# Antibody Fv mutations against a Halomonas head-tail joining protein

The starting design is an antibody Fv that sits on the Pro90–Gly95 stretch of a Halomonas head-tail joining protein. CDR-H3, CDR-L1 and CDR-L2 converge there, while CDR-H1 and CDR-H2 meet the target's Lys73, Arg74 and Thr89. All structures and binding outcomes here are computed, with no affinity measurements behind them.

Target: MSFSDLSDRLDEAVMEHLADTQSGTYTPATGDPVTLPVIVERDVERTVGGYQGTVVERRTELSVLLADLPDAKRGETITVGSDTWVLETPLANDGRWITWKVKPERP

Starting design: VH: EVQLQQSGAELVRPGASVKLSCKASGYTFTDYFMHWVKQTPVHGLEWIGAIDPYDGEVVYNQKFKGKATLTADISSTTAYMELRSLTSEDSAVYFCISYNILHQDDYWGQGTTLTVSS VL: DIVMTQSPSSLAVSAGEKVTLSCKSSQSFSDSSRLKSLLAWYQQKPGLSPTLLIYWVSTRASGVPDRFTGSGSGTDFTLTITSVQAEDLAVYYCKQGDLPWTFGGGTKLEIK

Predicted complex (target, then binder):
């Protein structure tokens, strides 16, 4: 058994993206808040809807590990530093990371 | 239990329009995207588009843009697909598919057979 | 569009035999930095809707027997059935999950 086999599974995924990762607090509709690693990408320009979408959307994307947050609901919040983000739309799930479209809790 | 009940078979004339329905039950309708797929012997399975019932946003396969219009009614948990200017090429079985990105769940309706004949 | 090519188009085997179905994509649809390939396999029995067998290349959907195994990477993917049973009579489709979804042409499996 190598020393790498003793690694925390969260550490493995976080270490791949360490420079981008911040600590966030997820506030579920019921239950206690949870602290987790979060990646926030502000002002991302995306083509909405696939097939040469005629609409370019500027949005904030927020990624969390699937293992940390498999059942988050639309409308719940994650606080990162002084910013609180509302989970709007799940965008991707690759079996490791879930990426959400988010908006600020206050416009 | 998740169920998608699609409207019954349709026999229509060329040039007409048809509106197919997909009634969802057994889950929170706004948590899942509703996709539509066309199946023919010649082309197999073709993705038409998807609607997010949460906000009404729609994504179309470019091939079907202008042919198909997707809508959803949250109060009745029903998704709709309207196909217009029908031709014999539109004869197919059409499926609705409820898909959740978070859980990788997908559920298929039973299919609606559309026959376009003069 | 990403073209998904399946082979063979059909085959007939005896019960208990092992079969291997191929699915190849015209280009990669995985982000090598963060994403698993969104490759799924579906089974469509005669007269019925497709049902999910495999997602993320190799993850069996709930209730799918162990005899169904998905594998592959890059642009080459395989569905293996290690001991075919009579109820496995179906057309099998692969699908890539980037939008627009694209499906392979299917492989029809018949049991002698």
């Amino acid at each position: 058994m190598s020393f790498s086999d003793l690694s925390d599974r969260l550490d493995e995924a976080v270490m791949e993206h360490l420079a981008d990762t911040q600590s966030g607090t997820y506030t579920p509709a019921t239950g206690d808040p949870v602290t987790l690693p979060v990646i926030v990408e502000r002002d991302v320009e995306r083509t909405v809807g696939g097939y040469q979408g005629t609409v370019v959307e500027r949005r904030t994307e927020l990624s969390v590990l699937l293992a940390d947050l498999p059942d988050a609901k639309r409308g719940e919040t994650i606080t990162v530093g002084s910013d609180t983000w509302v989970l709007e739309t799940p965008l991707a799930n690759d079996g490791r990371w879930i990426t959400w479209k988010v908006k600020p809790e206050r416009p | 239990e998740v169920q998608l009940q699609q409207s019954g078979a349709e026999l229509v004339r060329p040039g007409a329009s048809v509106k197919l329905s997909c009634k969802a039950s057994g889950y929170t309708f706004t948590d899942y995207f509703m996709h539509w797929v066309k199946q023919t012997p010649v082309h197999g399975l073709e993705w038409i588009g998807a609607i997010d019932p949460y906000d009404g946003e729609v994504v179309y396969n470019q091939k079907f843009k202008g042919k198909a219009t997707l809508t959803a009614d949250i109060s009745s948990t029903t998704a709709y697909m309207e196909l217009r200017s029908l031709t014999s090429e539109d004869s197919a079985v059409y499926f609705c598919i409820s898909y959740n990105i978070l859980h990788q769940d997908d559920y298929w309706g039973q299919g609606t057979t559309l026959t376009v004949s003069s | 569009d990403i073209v998904m090519t399946q082979s063979p188009s059909s085959l007939a085997v005896s019960a208990g035999e092992k079969v291997t179905l191929s699915c190849k994509s015209s280009q990669s649809f995985s982000d090598s930095s963060r994403l698993k390939s969104l490759l799924a396999w579906y089974q469509q029995k005669p007269g019925l809707s497709p049902t999910l067998l495999i997602y993320w290349v190799s993850t069996r959907a709930s209730g799918v027997p162990d005899r169904f195994t998905g594998s592959g990477s890059g642009t080459d993917f395989t569905l293996t059935i290690t001991s075919v049973q009579a109820e496995d009579l179906a057309v099998y489709y692969c699908k890539q999950g980037d939008l627009p979804w694209t499906f392979g042409g299917g492989t029809k499996l018949e049991i002698k």

Numbering is sequential along each chain. Antibody residues are marked heavy or light; all others are the target's. Each mutant is compared with the parent, the best design so far.

## Light proline 100 to serine

Light Pro100, in CDR-L3, has no steady target contact. Relative to the parent, serine makes the predicted interaction much stronger, and this mutant becomes the parent. Serine makes no steady contact either, but light Arg34 gains a salt bridge to Glu41, light Leu38 meets Asp94 and light Trp56 meets Leu66. Removing proline's backbone constraint may let the light chain settle differently.

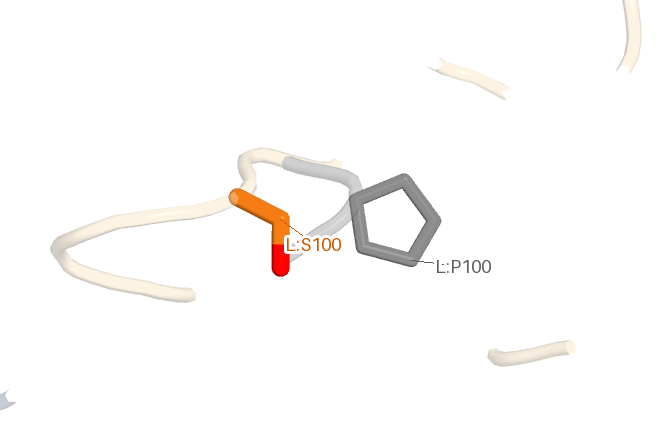
Light proline 100 to serine, with the old binder overlaid on the new pose (old side chain gray, new orange; target residues, blue in other close-ups, are too distant to draw). The close-ups each come from a single predicted structure, whose polar contacts are dashed; the description keeps to bonds found in a majority of the models.

## Light arginine 34 to proline

Light Arg34, in CDR-L1, lies against His17, Ile39 and Trp97 and bonds to Glu41 and Ser63. The proline mutant is predicted to bind about as tightly. It keeps the packing and loses both polar bonds, perhaps offset by a new salt bridge from light Lys36 to Glu16.

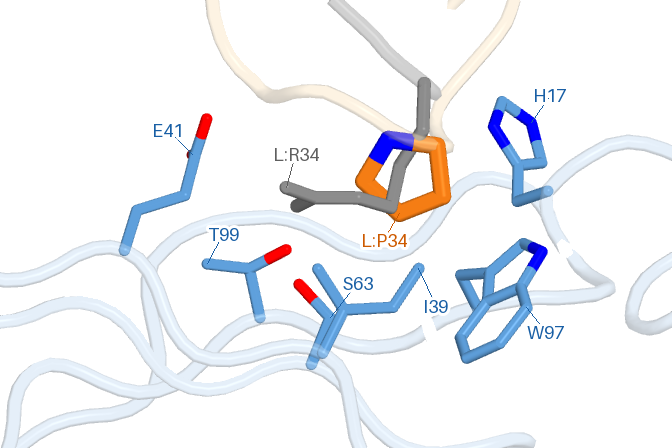
Light arginine 34 to proline, near His17, Ile39, Glu41, Ser63 and Trp97.

## Heavy threonine 30 to serine and aspartate 52 to glutamine

Heavy Thr30 grazes Arg74, with which heavy Asp52 forms a salt bridge. Modeled together, these mutations appear to leave binding unaffected. Glutamine loses the bridge, but heavy Asp31 forms one and the heavy Ser30 backbone bonds to Arg74, possibly compensating.

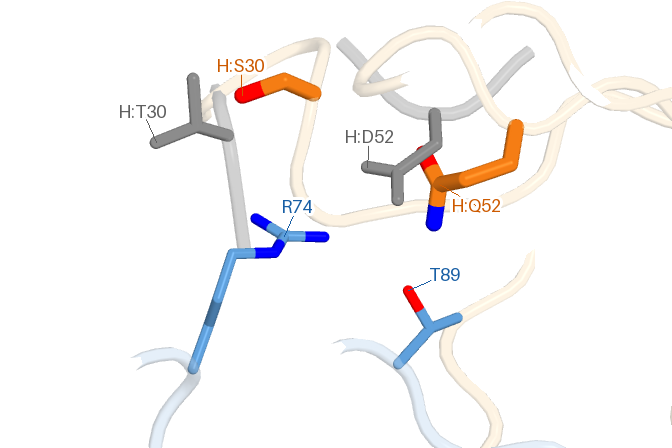
Heavy threonine 30 to serine and aspartate 52 to glutamine, near Arg74 and Thr89.

## Heavy glutamine 104 to leucine

Heavy Gln104, in CDR-H3, only brushes Asn93. The change to leucine hurts predicted binding. Leucine touches Asn93 just as lightly, so the contacts do not explain the loss.

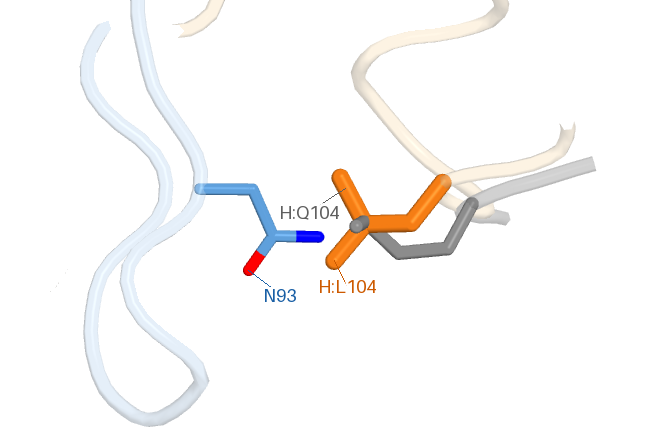
Heavy glutamine 104 to leucine, near Asn93.

## Heavy leucine 102 to glutamine

Heavy Leu102, in CDR-H3, rests on Pro90, Ile98 and Trp100, with its backbone bonded to Asn93. Glutamine makes the predicted interaction stronger and is carried forward. It trades Pro90 for Asp71 and adds a hydrogen bond to the Ala72 backbone. Its methylenes probably preserve the packing while its amide satisfies the site's polar edge.

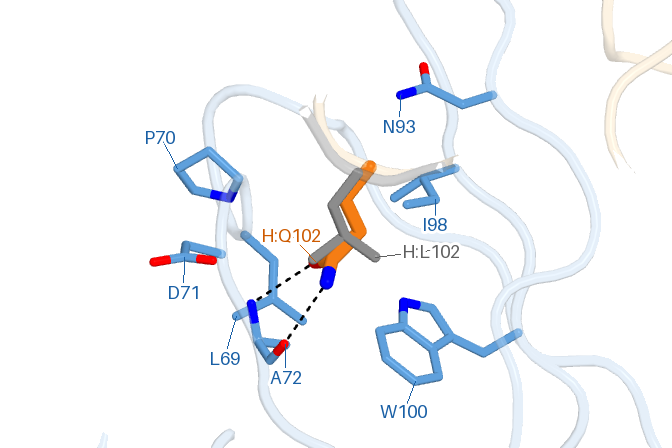
Heavy leucine 102 to glutamine, near Asp71, Ala72, Asn93, Ile98 and Trp100.

## Light leucine 35 to valine

Light Leu35 contacts Ala92, Asp94 and Trp97. The valine mutant is expected to bind about as tightly as the parent. It touches the same residues, so a shorter hydrophobic side chain seems sufficient.

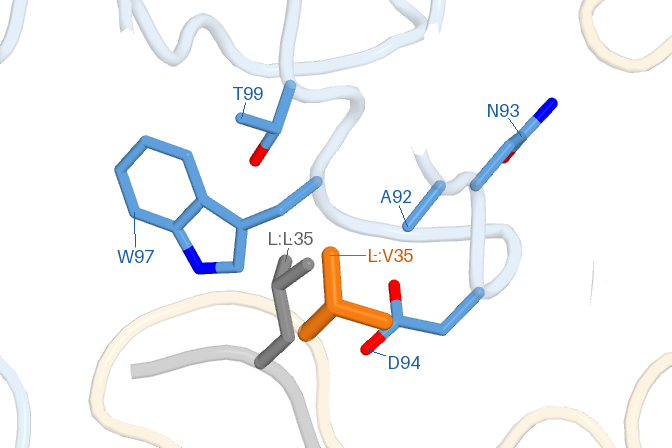
Light leucine 35 to valine, near Ala92, Asp94 and Trp97.

## Light arginine 34 to proline and leucine 38 to tyrosine

Light Arg34 engages His17, Ile39, Glu41 and Ser63, and light Leu38 rests on Asp94. The modeled pair appears to impair binding. Tyrosine spreads over Ala92–Asp94, while proline has no steady contact. The bulkier ring may displace CDR-L1, but it is never tested alone.

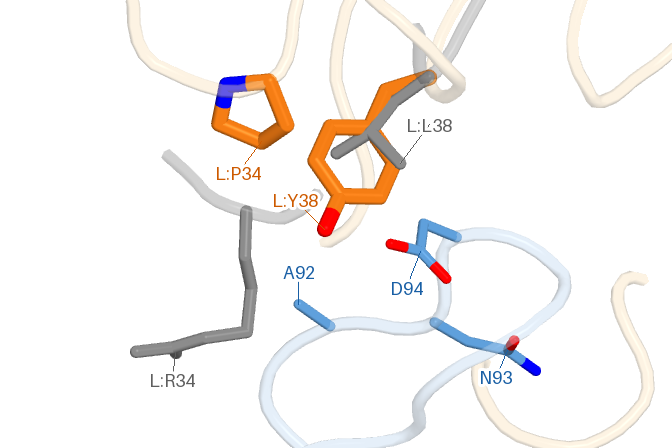
Light arginine 34 to proline and leucine 38 to tyrosine, near Ala92, Asn93 and Asp94, with the old binder overlaid on the new pose.

## Heavy valine 59 to methionine

Heavy Val59, in CDR-H2, skims Gly49. Methionine is roughly neutral for predicted binding. It also just skims Gly49, and nearby framework contacts with Gly49, Gly50 and Thr54 disappear at no evident cost.

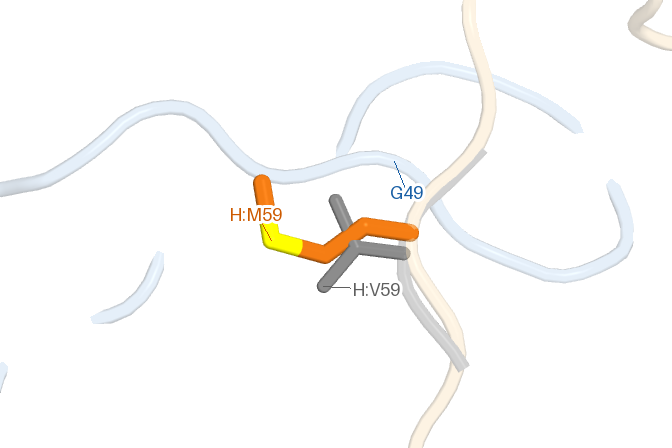
Heavy valine 59 to methionine, near Gly49.

## Heavy aspartate 31 to serine and glutamine 102 to threonine

Heavy Asp31 has no steady contact in this parent; heavy Gln102 touches Asp71, Ala72, Asn93, Ile98 and Trp100. Together the mutations make the predicted interaction weaker. Serine stays clear of the target, and threonine retains only Asn93 and Ile98. Its shorter reach is a plausible cause, though neither mutation is isolated.

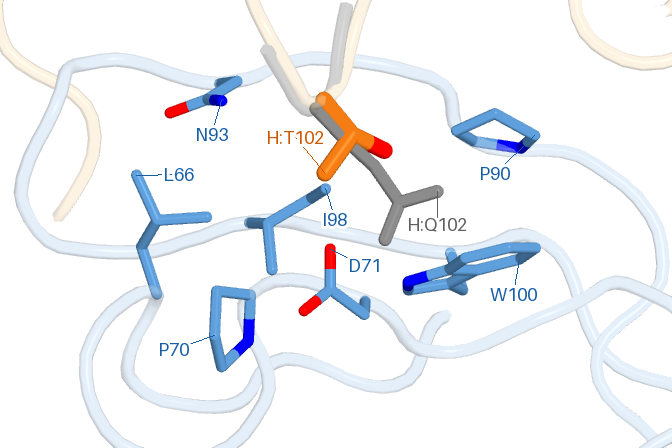
Heavy glutamine 102 to threonine, near Asp71, Asn93, Ile98 and Trp100.

## Light serine 37 to asparagine

Light Ser37, in CDR-L1, is in slight contact with Asp94. The asparagine mutant binds with similar computed tightness. It has no steady contact, suggesting that serine's contributes little.

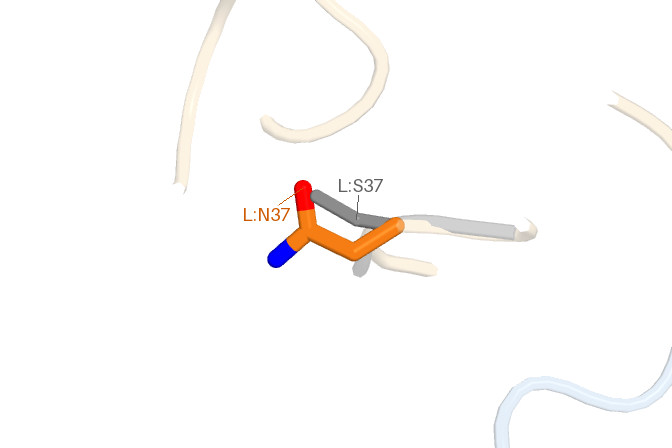
Light serine 37 to asparagine, with no target residue close enough to draw.

## Light serine 37 to threonine

The same serine, at the edge of Asp94, is modeled as threonine, which appears to leave binding unaffected. That contact again fades, while light Leu38 picks up Ala92. The position seems tolerant of small polar residues.

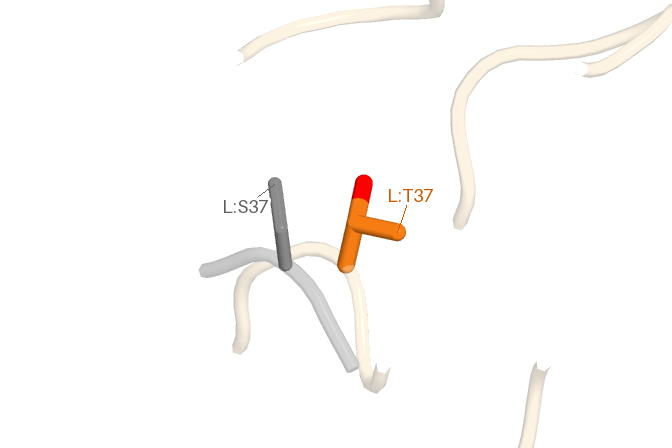
Light serine 37 to threonine, with no target residue within drawing range.

## Heavy aspartate 52 to asparagine

Heavy Asp52 pairs with Arg74. Removing its charge with asparagine is about neutral for predicted binding. The pose shifts and asparagine hydrogen-bonds to Thr89. Heavy Asp31 again takes over the salt bridge, which may explain the tolerance.

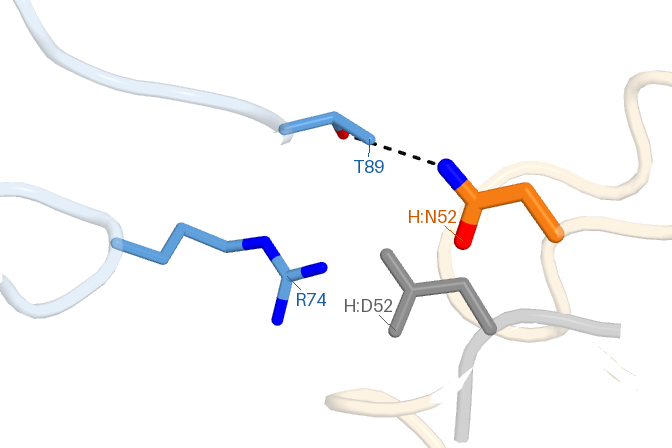
Heavy aspartate 52 to asparagine, near Arg74 and Thr89.

## Heavy phenylalanine 33 to methionine and light serine 37 to asparagine

Heavy Phe33 lies on Thr89, and light Ser37 grazes Asp94. The pair makes the predicted interaction neither stronger nor weaker. The pose moves, leaving methionine brushing Arg74 and asparagine without steady contact. New packing elsewhere, on Tyr51 and Leu91, may compensate.

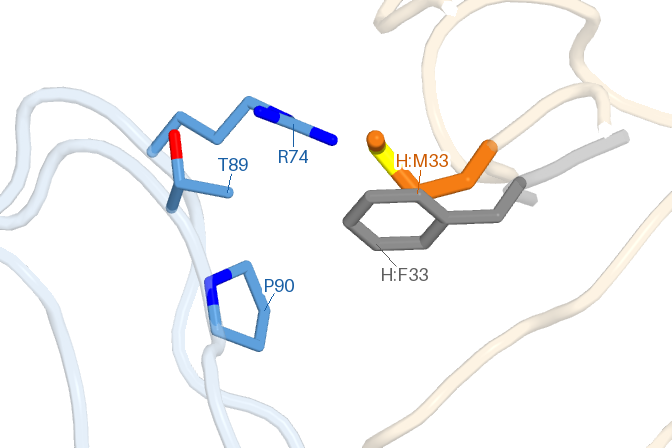
Heavy phenylalanine 33 to methionine, near Arg74, Thr89 and Pro90.

## Heavy histidine 103 to arginine and light leucine 35 to arginine

Heavy His103 hydrogen-bonds to Asp71; light Leu35 covers Ala92, Asp94 and Trp97. The double mutant is predicted to bind about as tightly. Heavy Arg103 scarcely reaches Asp71. Light Arg35 pairs with Glu61 but approaches Arg46 and Arg59, so attraction and repulsion may cancel.

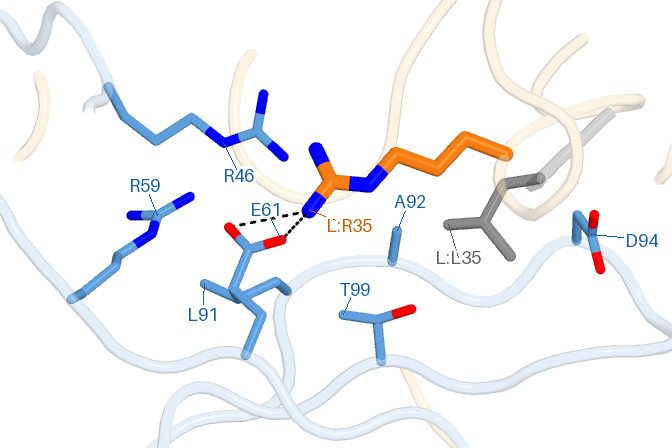
Light leucine 35 to arginine, near Arg46, Arg59, Glu61 and Ala92.

## Heavy valine 59 to tyrosine and isoleucine 101 to tyrosine

Heavy Val59 skims Gly49, while heavy Ile101 sits on Pro90–Ala92 and bonds to Asn93 through its backbone. The modeled pair appears to impair binding severely. Heavy Tyr59 bonds to Arg59, heavy Tyr101 loses Pro90, and heavy Glu57 nears the target's Glu57. Added bulk and charge repulsion could both contribute; neither tyrosine is tested alone.

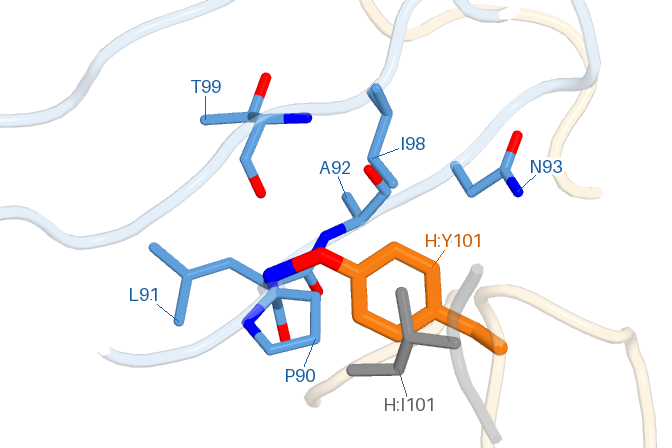
Heavy isoleucine 101 to tyrosine, near Pro90, Leu91, Ala92 and Asn93.

## Light arginine 34 to proline and serine 100 to glutamine

Light Arg34 contacts His17, Ile39, Glu41 and Ser63; light Ser100 has no steady partner. The combined change helps predicted binding and is kept. Proline lies on His17, Ile39 and Trp97, glutamine brushes Thr47–Gly49, and heavy Gly66 gains backbone bonds to Tyr51. Proline alone was neutral in an earlier parent and glutamine is never isolated, so the credit belongs to the pair.

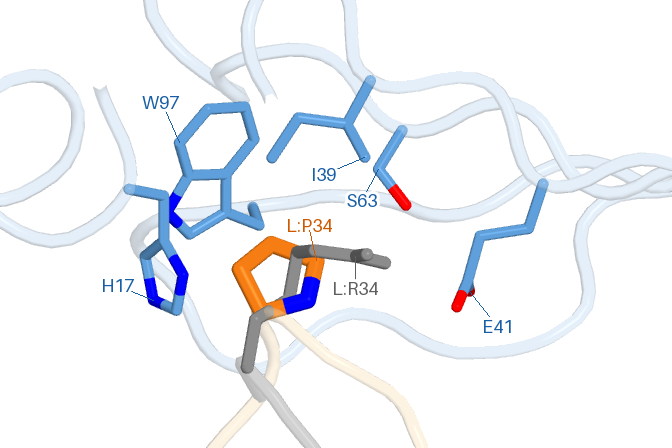
Light arginine 34 to proline, near His17, Ile39, Glu41, Ser63 and Trp97.

## The final design

The best design carries heavy leucine 102 to glutamine, light arginine 34 to proline, and light proline 100 to glutamine by way of serine. It is predicted to bind much more strongly than the start, with a confidently modeled interface.

Final design: VH: EVQLQQSGAELVRPGASVKLSCKASGYTFTDYFMHWVKQTPVHGLEWIGAIDPYDGEVVYNQKFKGKATLTADISSTTAYMELRSLTSEDSAVYFCISYNIQHQDDYWGQGTTLTVSS VL: DIVMTQSPSSLAVSAGEKVTLSCKSSQSFSDSSPLKSLLAWYQQKPGLSPTLLIYWVSTRASGVPDRFTGSGSGTDFTLTITSVQAEDLAVYYCKQGDLQWTFGGGTKLEIK

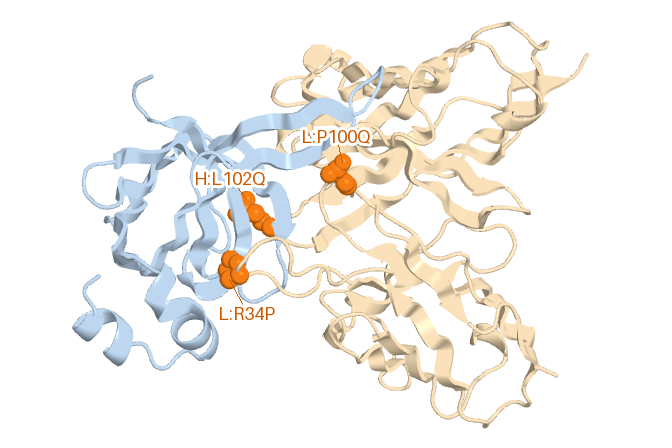
The final complex, with the target pale blue, the antibody pale orange and side chains that differ from the start as orange spheres.

## What this target wants

The predictions favor a grip on Pro90–Gly95. Heavy Ile101 supplies aliphatic packing, and the backbones of heavy 101 and 102 bond to Asn93. Heavy 102 does best as glutamine, long enough to touch Trp100 and polar enough to bond to Ala72. Hydrophobic light Leu35, Leu38 and Trp56 surround Asp94, with valine tolerated at light 35.

At the edges, light 34 can be arginine or proline against His17 and Ile39, and Arg74 finds an aspartate at heavy 52 or 31. The heavy framework contacts Gly49–Thr54, though those contacts vary readily. Light 100 is favored as serine or glutamine despite making little contact.

The predictions argue against proline at light 100 and leucine at heavy 104. Tyrosine at light 38, heavy 59 or heavy 101 and threonine at heavy 102 also warrant caution, although each appears only in a double mutant.